# Tuning a Nanobody Against a YjbR Protein, One Design at a Time

The target is a YjbR protein from Actinomycetes, and the binder is a nanobody, a single antibody domain that reaches out with three loops: CDR1, CDR2 and CDR3. Each design below replaces one or more binder residues in the current lead, the best design so far. The structures and the effects on binding all come from computation, through scoring of modelled interfaces, and none has been tested at the bench.

Target sequence: MPSFADVAALALELPGTEEGVRYGHRTWQVGGKVYAWERPFSKADIKRFGSTAPPSGPVLAVSVADLGEKEAVLAAGDDAFFTIPHFDGYAAVLVELDRVGTDALREALEEAWACVAPAEAVAAHLRTHRASGGGGASA

Starting nanobody: QVQLVESGGGLVQAGGSLRLSCAASGFTLPILYMAWYRQAPGKEREWVAAISILSGSPKYADSVKGRFTISRDNAKNTVYLQMNSLKPEDTAVYYCYVRSNGKYWGQGTQVTVSA

Computed backbone of the complex, before any changes:
Amino acid sequence: MPSFADVAALALELPGTEEGVRYGHRTWQVGGKVYAWERPFSKADIKRFGSTAPPSGPVLAVSVADLGEKEAVLAAGDDAFFTIPHFDGYAAVLVELDRVGTDALREALEEAWACVAPAEAVAAHLRTHRASGGGGASA
Amino acid sequence: QVQLVESGGGLVQAGGSLRLSCAASGFTLPILYMAWYRQAPGKEREWVAAISILSGSPKYADSVKGRFTISRDNAKNTVYLQMNSLKPEDTAVYYCYVRSNGKYWGQGTQVTVSA
């Protein structure tokens, strides 16, 4: 199960990522733009769960590019990814770290980073990682 | 100049098939995400299917799972939507969406499914 230490390790592999703190919570940002952050529930959030038990473990927020891409993430069927009413209309999703696989977490952080990183850095990152991905080596 | 060229729309009877194409050109930075959206008369534009270069897995709205298939030709920067078992509810203008450094929309192609 990933921890916030694992989040930090994965995020800091992404070019230009710096760790910060806002309102007592860790953030990961590039060029001053936050793309992932610790997001514990407020009292209002907890109240909005009503009779459904809220997630009790650590929760990460990650940026998505827009509401359409948010819908695609939530529709992928990975129960670790969810949203809450406070995030309605907001281009970000929540991740239960106790339920997410490391590969899915890495992908979510890379997608979020790509939303805010300089275009040339994203292009360079893709060249490196496309080559390591081996393209069709299954033959 | 960035261009998105959609094709493959038309009129088809329920149960039929169509294949949409969207050819993206004029991009100087990598394309990160390609998707199809649709808008029926009097409704908001809704997401249909997507493919991300980072995740690689296609994703679908529940209303089209098992009937539609999205695919991508990375060499040609072209995304396809194979639409099978079409229903009158699939009648809409279908829009290609591409994200690179910016977000770009096609002009739309009409799909009409008659009963």

Residues are numbered sequentially along each chain, not by an antibody scheme.

In the starting model, the nanobody sits on a mostly helical surface of the target. CDR1 places P30 on A123 and L126, L32 on V122, and Y33 on E69. In CDR2, S52 hydrogen-bonds to E111, I53 rests on L126, and L54 covers E110, E111 and L126. CDR3 supplies polar contacts: Y97 hydrogen-bonds to D66 and E69, R99 forms a salt bridge with E69, and K103 forms one with D66. From the framework, Y37 and W47 lie against the helix running from G68 to A75. The target side is rich in acidic residues, with small nonpolar patches between them.

## 1. Y33R + I53K + Y97N

This triple replacement, made on the starting design, is predicted to strongly destabilize the complex. The lead stays as it was. Y33 had lain on the target's E69, I53 on L126, and Y97 had hydrogen-bonded to D66 and E69. With all three changed, the model gives no trustworthy placement for the new side chains. One possible reason is that K53 brings charge to nonpolar L126, but the three effects cannot be separated.

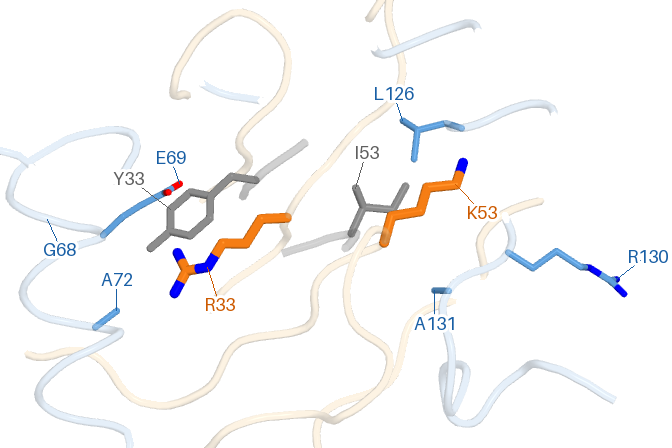
Close-up of Y33R and I53K, old side chains gray and new ones orange, with target residues G68, E69, A72, L126, R130 and A131 in blue. Dashes in these pictures mark polar contacts in a single prediction; a bond that most other predictions lack is treated as absent in the text.

## 2. R99T

Replacing R99 in CDR3 with threonine is predicted to strongly destabilize the complex, so the starting design remains the lead. R99 lies against the target's A65 and E69 and pairs its positive charge with E69. Threonine is shorter and uncharged, so it cannot form that salt bridge, which probably accounts for much of the loss. The binding pose is itself uncertain in this model.

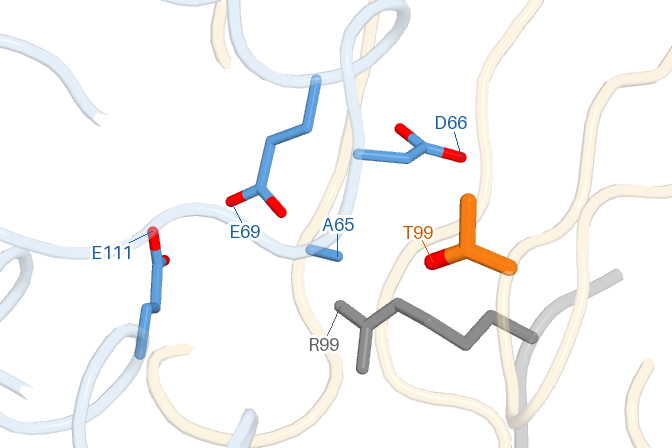
Close-up of R99T with target residues A65, D66, E69 and E111.

## 3. L29I + P30D + L54K

Together, these replacements in CDR1 and CDR2 are predicted to destabilize the complex, and the lead is unchanged. L29 had only grazed the target's A119, while P30 rested on A123 and L126, and L54 on E110, E111 and L126. The nanobody now docks differently, and none of the three new side chains keeps a steady contact. Perhaps the charges of D30 and K54 suit the nonpolar part of this surface poorly. No single replacement can be blamed.

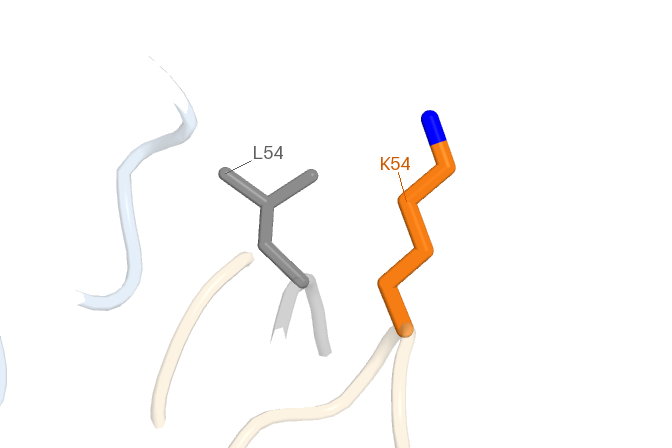
Close-up of L54K, with the old binder laid onto the new pose and no target residue close enough to be drawn.

## 4. L29S + I53V + P58I

This trio, again made on the starting design, is predicted to stabilize the complex. It becomes the current lead, and all three replacements are carried forward. The direct contacts hardly advertise the gain: S29 loses a marginal touch on A119, V53 meets L126 more lightly than I53 did, and position 58 has no steady target contact before or after. Elsewhere, the binder's S55 gains a hydrogen bond to E111, and R72 no longer sits near the like-charged R130 of the target. Relief of that repulsion may help, though the credit cannot be divided among the three.

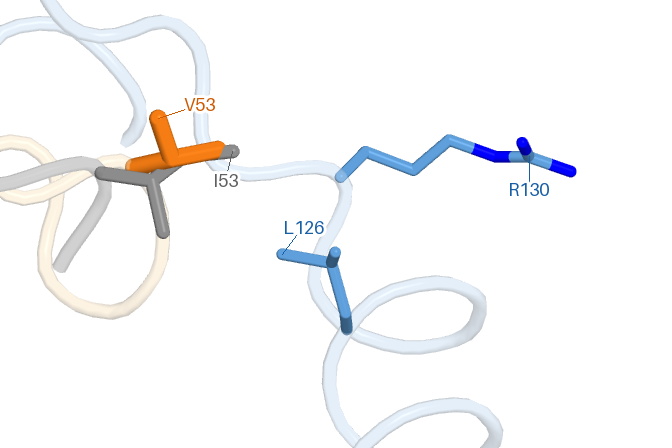
Close-up of I53V with target residues L126 and R130.

## 5. S55N

In CDR2, replacing S55 with asparagine is predicted to destabilize the complex, and the lead stands. The residue's own contacts look the same: serine and asparagine both rest on the target's E107 and hydrogen-bond to E111. The difference lies nearby, where the binder's K59 loses its salt bridge with E107. The bulkier asparagine may disturb that neighboring charge pair.

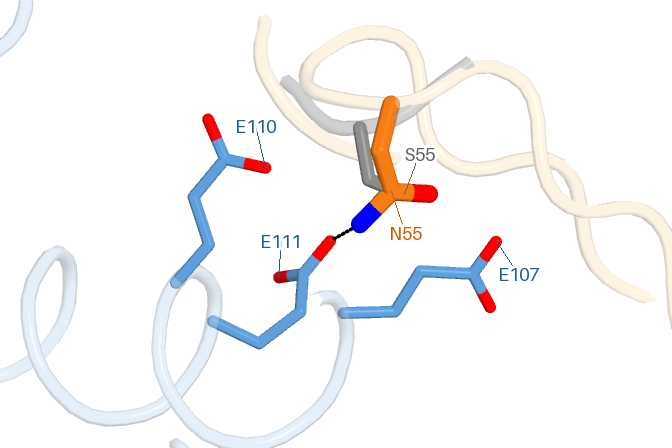
Close-up of S55N with target residues E107, E110 and E111.

## 6. S52I + S55P + S57V

Three CDR2 serines change at once here, and the complex is predicted to be destabilized, so none of the replacements is kept. S52 and S55 had both hydrogen-bonded to E111. I52 only lies against that residue, while P55 stays on E107 and its backbone hydrogen-bonds to H129. V57 packs more fully on E107 than S57 did, and L54 shifts toward H125, L126 and H129. Against these gains, K59 loses its salt bridge with E107 and P30 leaves A123. Giving up polar groups beside glutamates is a likely cost, shared among the three in unknown proportion.

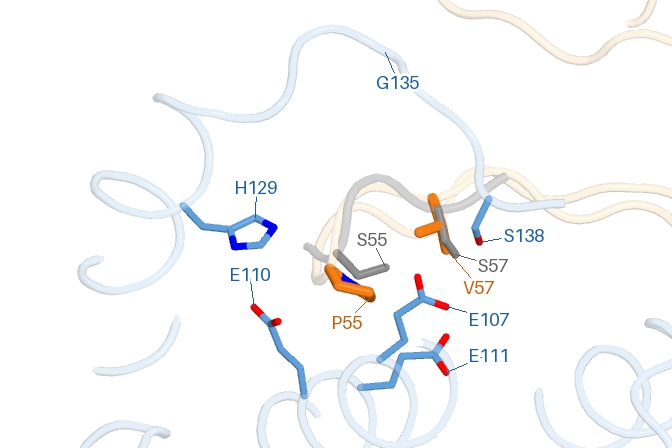
Close-up of S55P and S57V with target residues E107, E110, E111, H129, G135 and S138.

## 7. R99I

Isoleucine in place of R99 is predicted to strongly destabilize the complex, leaving the lead in place. In this lead, R99 forms salt bridges with both E69 and E111 of the target and also lies on A65. Isoleucine has bulk but no charge, and the model finds no dependable pose for it. As with threonine, the missing positive charge is the simplest explanation, and here added nonpolar bulk does not make up for it.

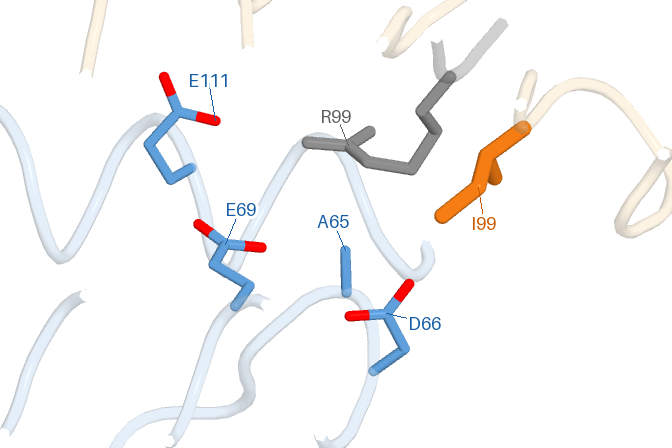
Close-up of R99I with target residues A65, D66, E69 and E111.

## 8. Y33G

Replacing Y33 in CDR1 with glycine is predicted to strongly destabilize the complex, and the lead is retained. Tyrosine covers the target's E69, whereas glycine has no side chain and reaches nothing steadily. L54 picks up contact with L126, but that is evidently not enough in the model. The loss of the large aromatic side chain is the probable cause.

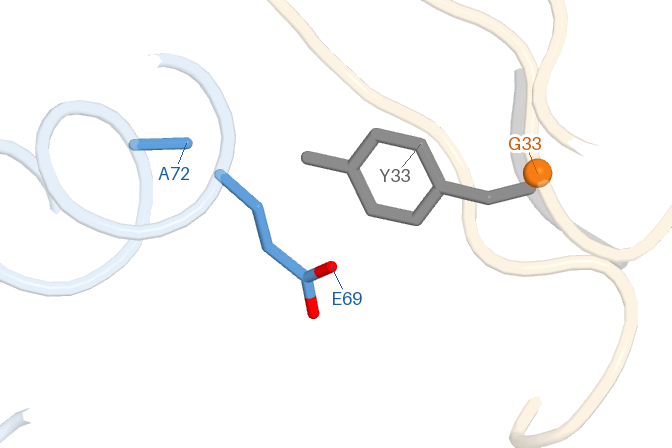
Close-up of Y33G with target residues E69 and A72.

## 9. Y33I

With isoleucine at position 33, the complex is again predicted to be strongly destabilized, and Y33 stays. I33 makes only slight contact with the target's E69 and E111. Around it, Y37 comes away from G68 and the backbone of W47 loses its hydrogen bond to E71, although L54 gains L126. A branched aliphatic chain seems unable to replace the broader, partly polar tyrosine.

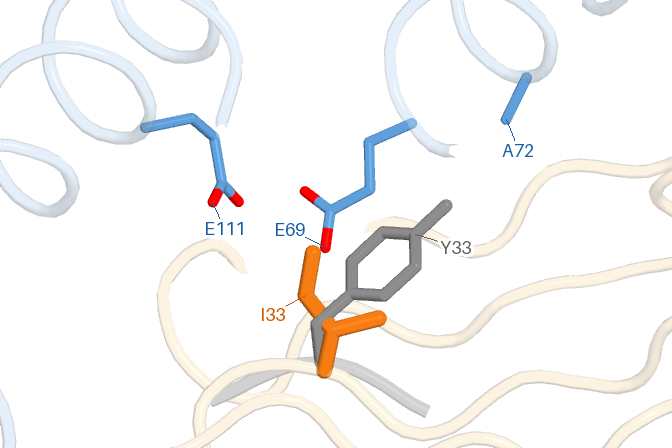
Close-up of Y33I with target residues E69, A72 and E111.

## 10. P30I

Replacing P30 in CDR1 with isoleucine is predicted to leave the stability of the complex about the same, so the lead keeps its proline. P30 rests on the target's A123, and I30 covers both A123 and L126. Both side chains are nonpolar, as are their partners, which may be why the exchange is tolerated. The added contact brings no clear predicted gain.

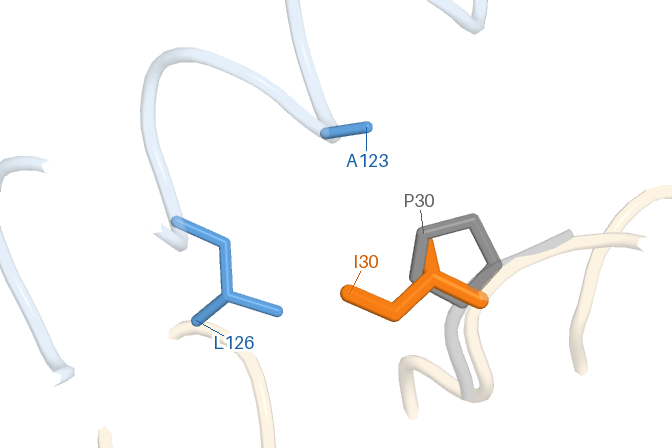
Close-up of P30I with target residues A123 and L126.

## 11. Y33V

Valine at position 33 is predicted to destabilize the complex, though less severely than glycine or isoleucine, and the lead does not change. V33 only grazes the target's E69, where Y33 had packed firmly, and the backbone hydrogen bond from W47 to E71 disappears. The smaller side chain probably covers too little of the surface. The contacts do not explain why valine fares less badly than isoleucine.

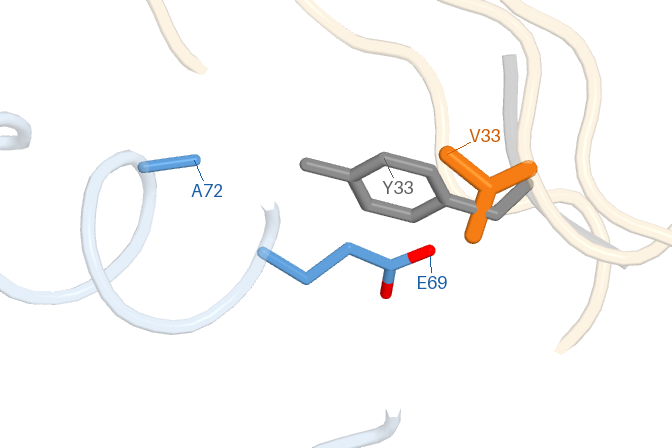
Close-up of Y33V with target residues E69 and A72.

## 12. K103P

Proline in place of K103 in CDR3 is predicted to stabilize the complex. It joins L29S + I53V + P58I in the new lead. On paper this is surprising: K103 hydrogen-bonds to the backbone of the target's A65, lies on A65 and D66, and forms a salt bridge with D66, while P103 merely skims D66. The listed contacts do not explain the gain. The lesson is that a visible salt bridge need not be worth keeping in the prediction.

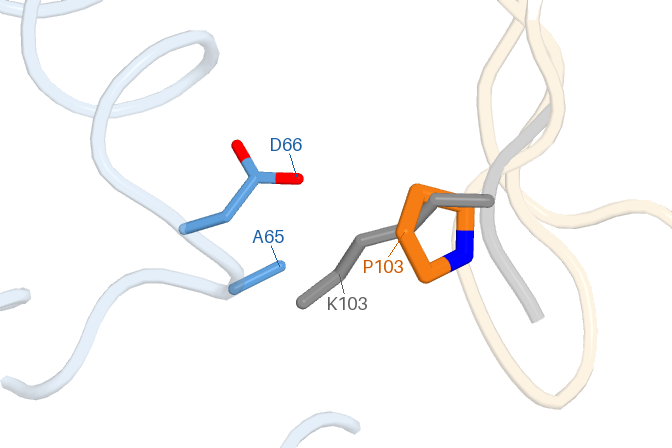
Close-up of K103P with target residues A65 and D66.

## 13. S55D

Aspartate at position 55 is predicted to strongly destabilize the complex, so the lead keeps S55. There, serine rests on the target's E107, with E110 and E111 close by. The model can no longer place the nanobody with confidence. Adding a negative charge beside this glutamate cluster should invite repulsion, a reasonable explanation for the loss.

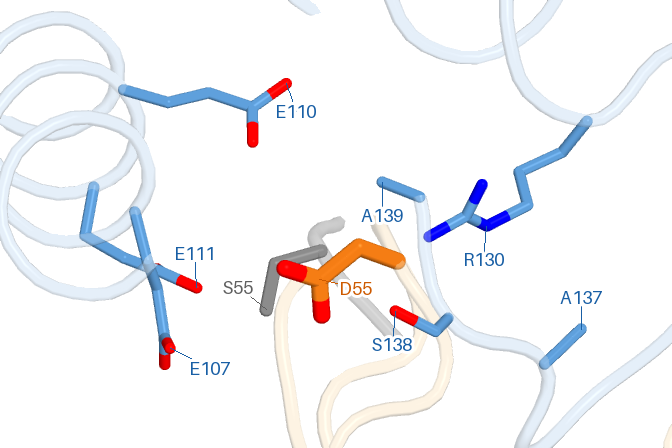
Close-up of S55D, with the variant laid onto the earlier design's pose and target residues E107, E110, E111, R130, A137, S138 and A139.

## 14. S52N

Replacing S52 in CDR2 with asparagine is predicted to make little difference to the stability of the complex, and the lead is kept. S52 hydrogen-bonds to the target's E111. N52 keeps that bond, adds one to E107 and lies against E111, while L54 gives up its own packing on E111. These changes may roughly cancel, with polarity preserved at position 52.

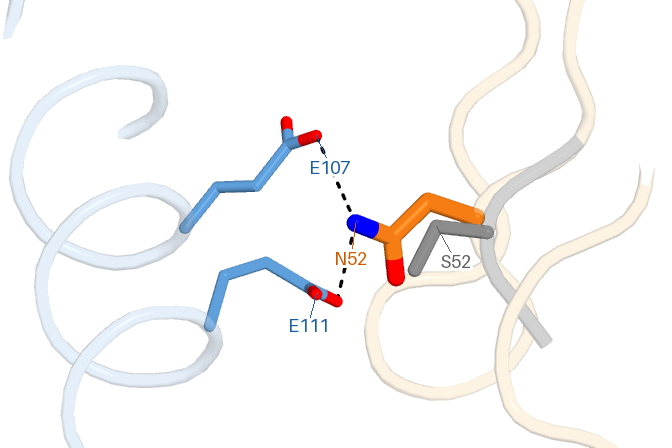
Close-up of S52N with target residues E107 and E111.

## 15. L54I

Isoleucine for L54, also in CDR2, is predicted to be nearly neutral for the stability of the complex, and leucine stays. L54 covers the target's E110 and E111. I54 covers those as well as A114 and L126, and its backbone hydrogen-bonds to R130. In exchange, R99 loses its salt bridge with E111, which may offset the extra packing.

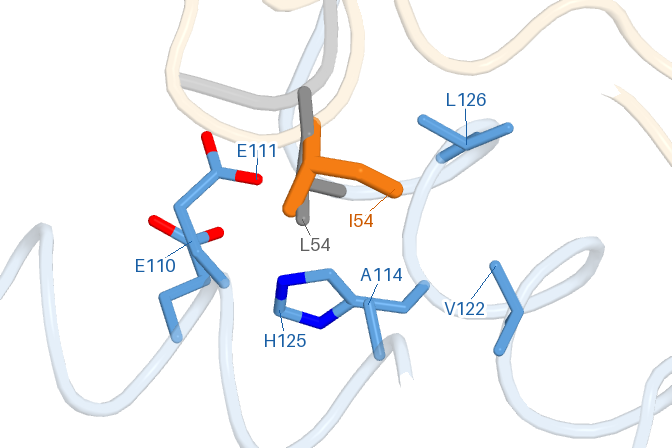
Close-up of L54I with target residues E110, E111, A114, V122, H125 and L126.

## 16. P30N + L54G + G56E

Applied together, these replacements are predicted to strongly destabilize the complex, and the lead survives. P30 had rested on the target's A123 and L126, and L54 on E110 and E111, while G56 made no steady contact. The new model has no reliable pose. Losing nonpolar bulk at positions 30 and 54 is a likely contributor, but E56 adds a negative charge too, and the three are not tested apart.

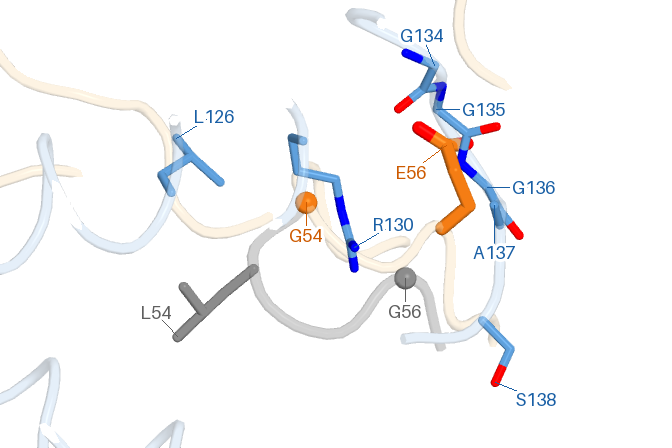
Close-up of L54G and G56E, with the variant laid onto the earlier design's pose and target residues L126, R130, G134, G135, G136, A137 and S138.

## The final design

The best design carries L29S + I53V + P58I + K103P and is predicted to be strongly stabilized relative to the start.

Final nanobody: QVQLVESGGGLVQAGGSLRLSCAASGFTSPILYMAWYRQAPGKEREWVAAISVLSGSIKYADSVKGRFTISRDNAKNTVYLQMNSLKPEDTAVYYCYVRSNGPYWGQGTQVTVSA

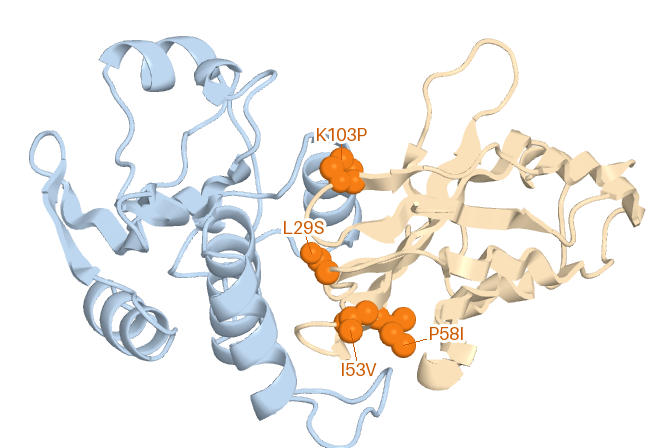
The whole final complex, target pale blue and binder pale orange, with the side chains that differ from the start as orange spheres.

## What this target wants from a binder

The predictions favor a positively charged arginine at position 99, facing E69 and E111 on the target; both uncharged replacements lose badly. They also favor a tyrosine at 33 over E69, since glycine, isoleucine and valine all fall short.

In CDR2, a small, uncharged serine suits position 55 beside E107. Asparagine is worse there and aspartate much worse, while proline was tried only in a losing group. Position 52 accepts serine or asparagine, both able to hydrogen-bond to E111. K59, which pairs with E107, is worth protecting when its neighbors change.

Nonpolar side chains fit position 30, against A123 and L126, and position 54, where leucine and isoleucine perform alike. Polar, charged or very small choices at these two appeared only in losing groups, so the case against them is suggestive. Valine at 53 arrived in a winning group and lysine in a losing one, which leaves that preference equally tentative.

At position 103, proline is favored over lysine for reasons the contacts do not show. Overall, the predictions advise against adding negative charge near the glutamates, removing R99's positive charge, or trimming Y33.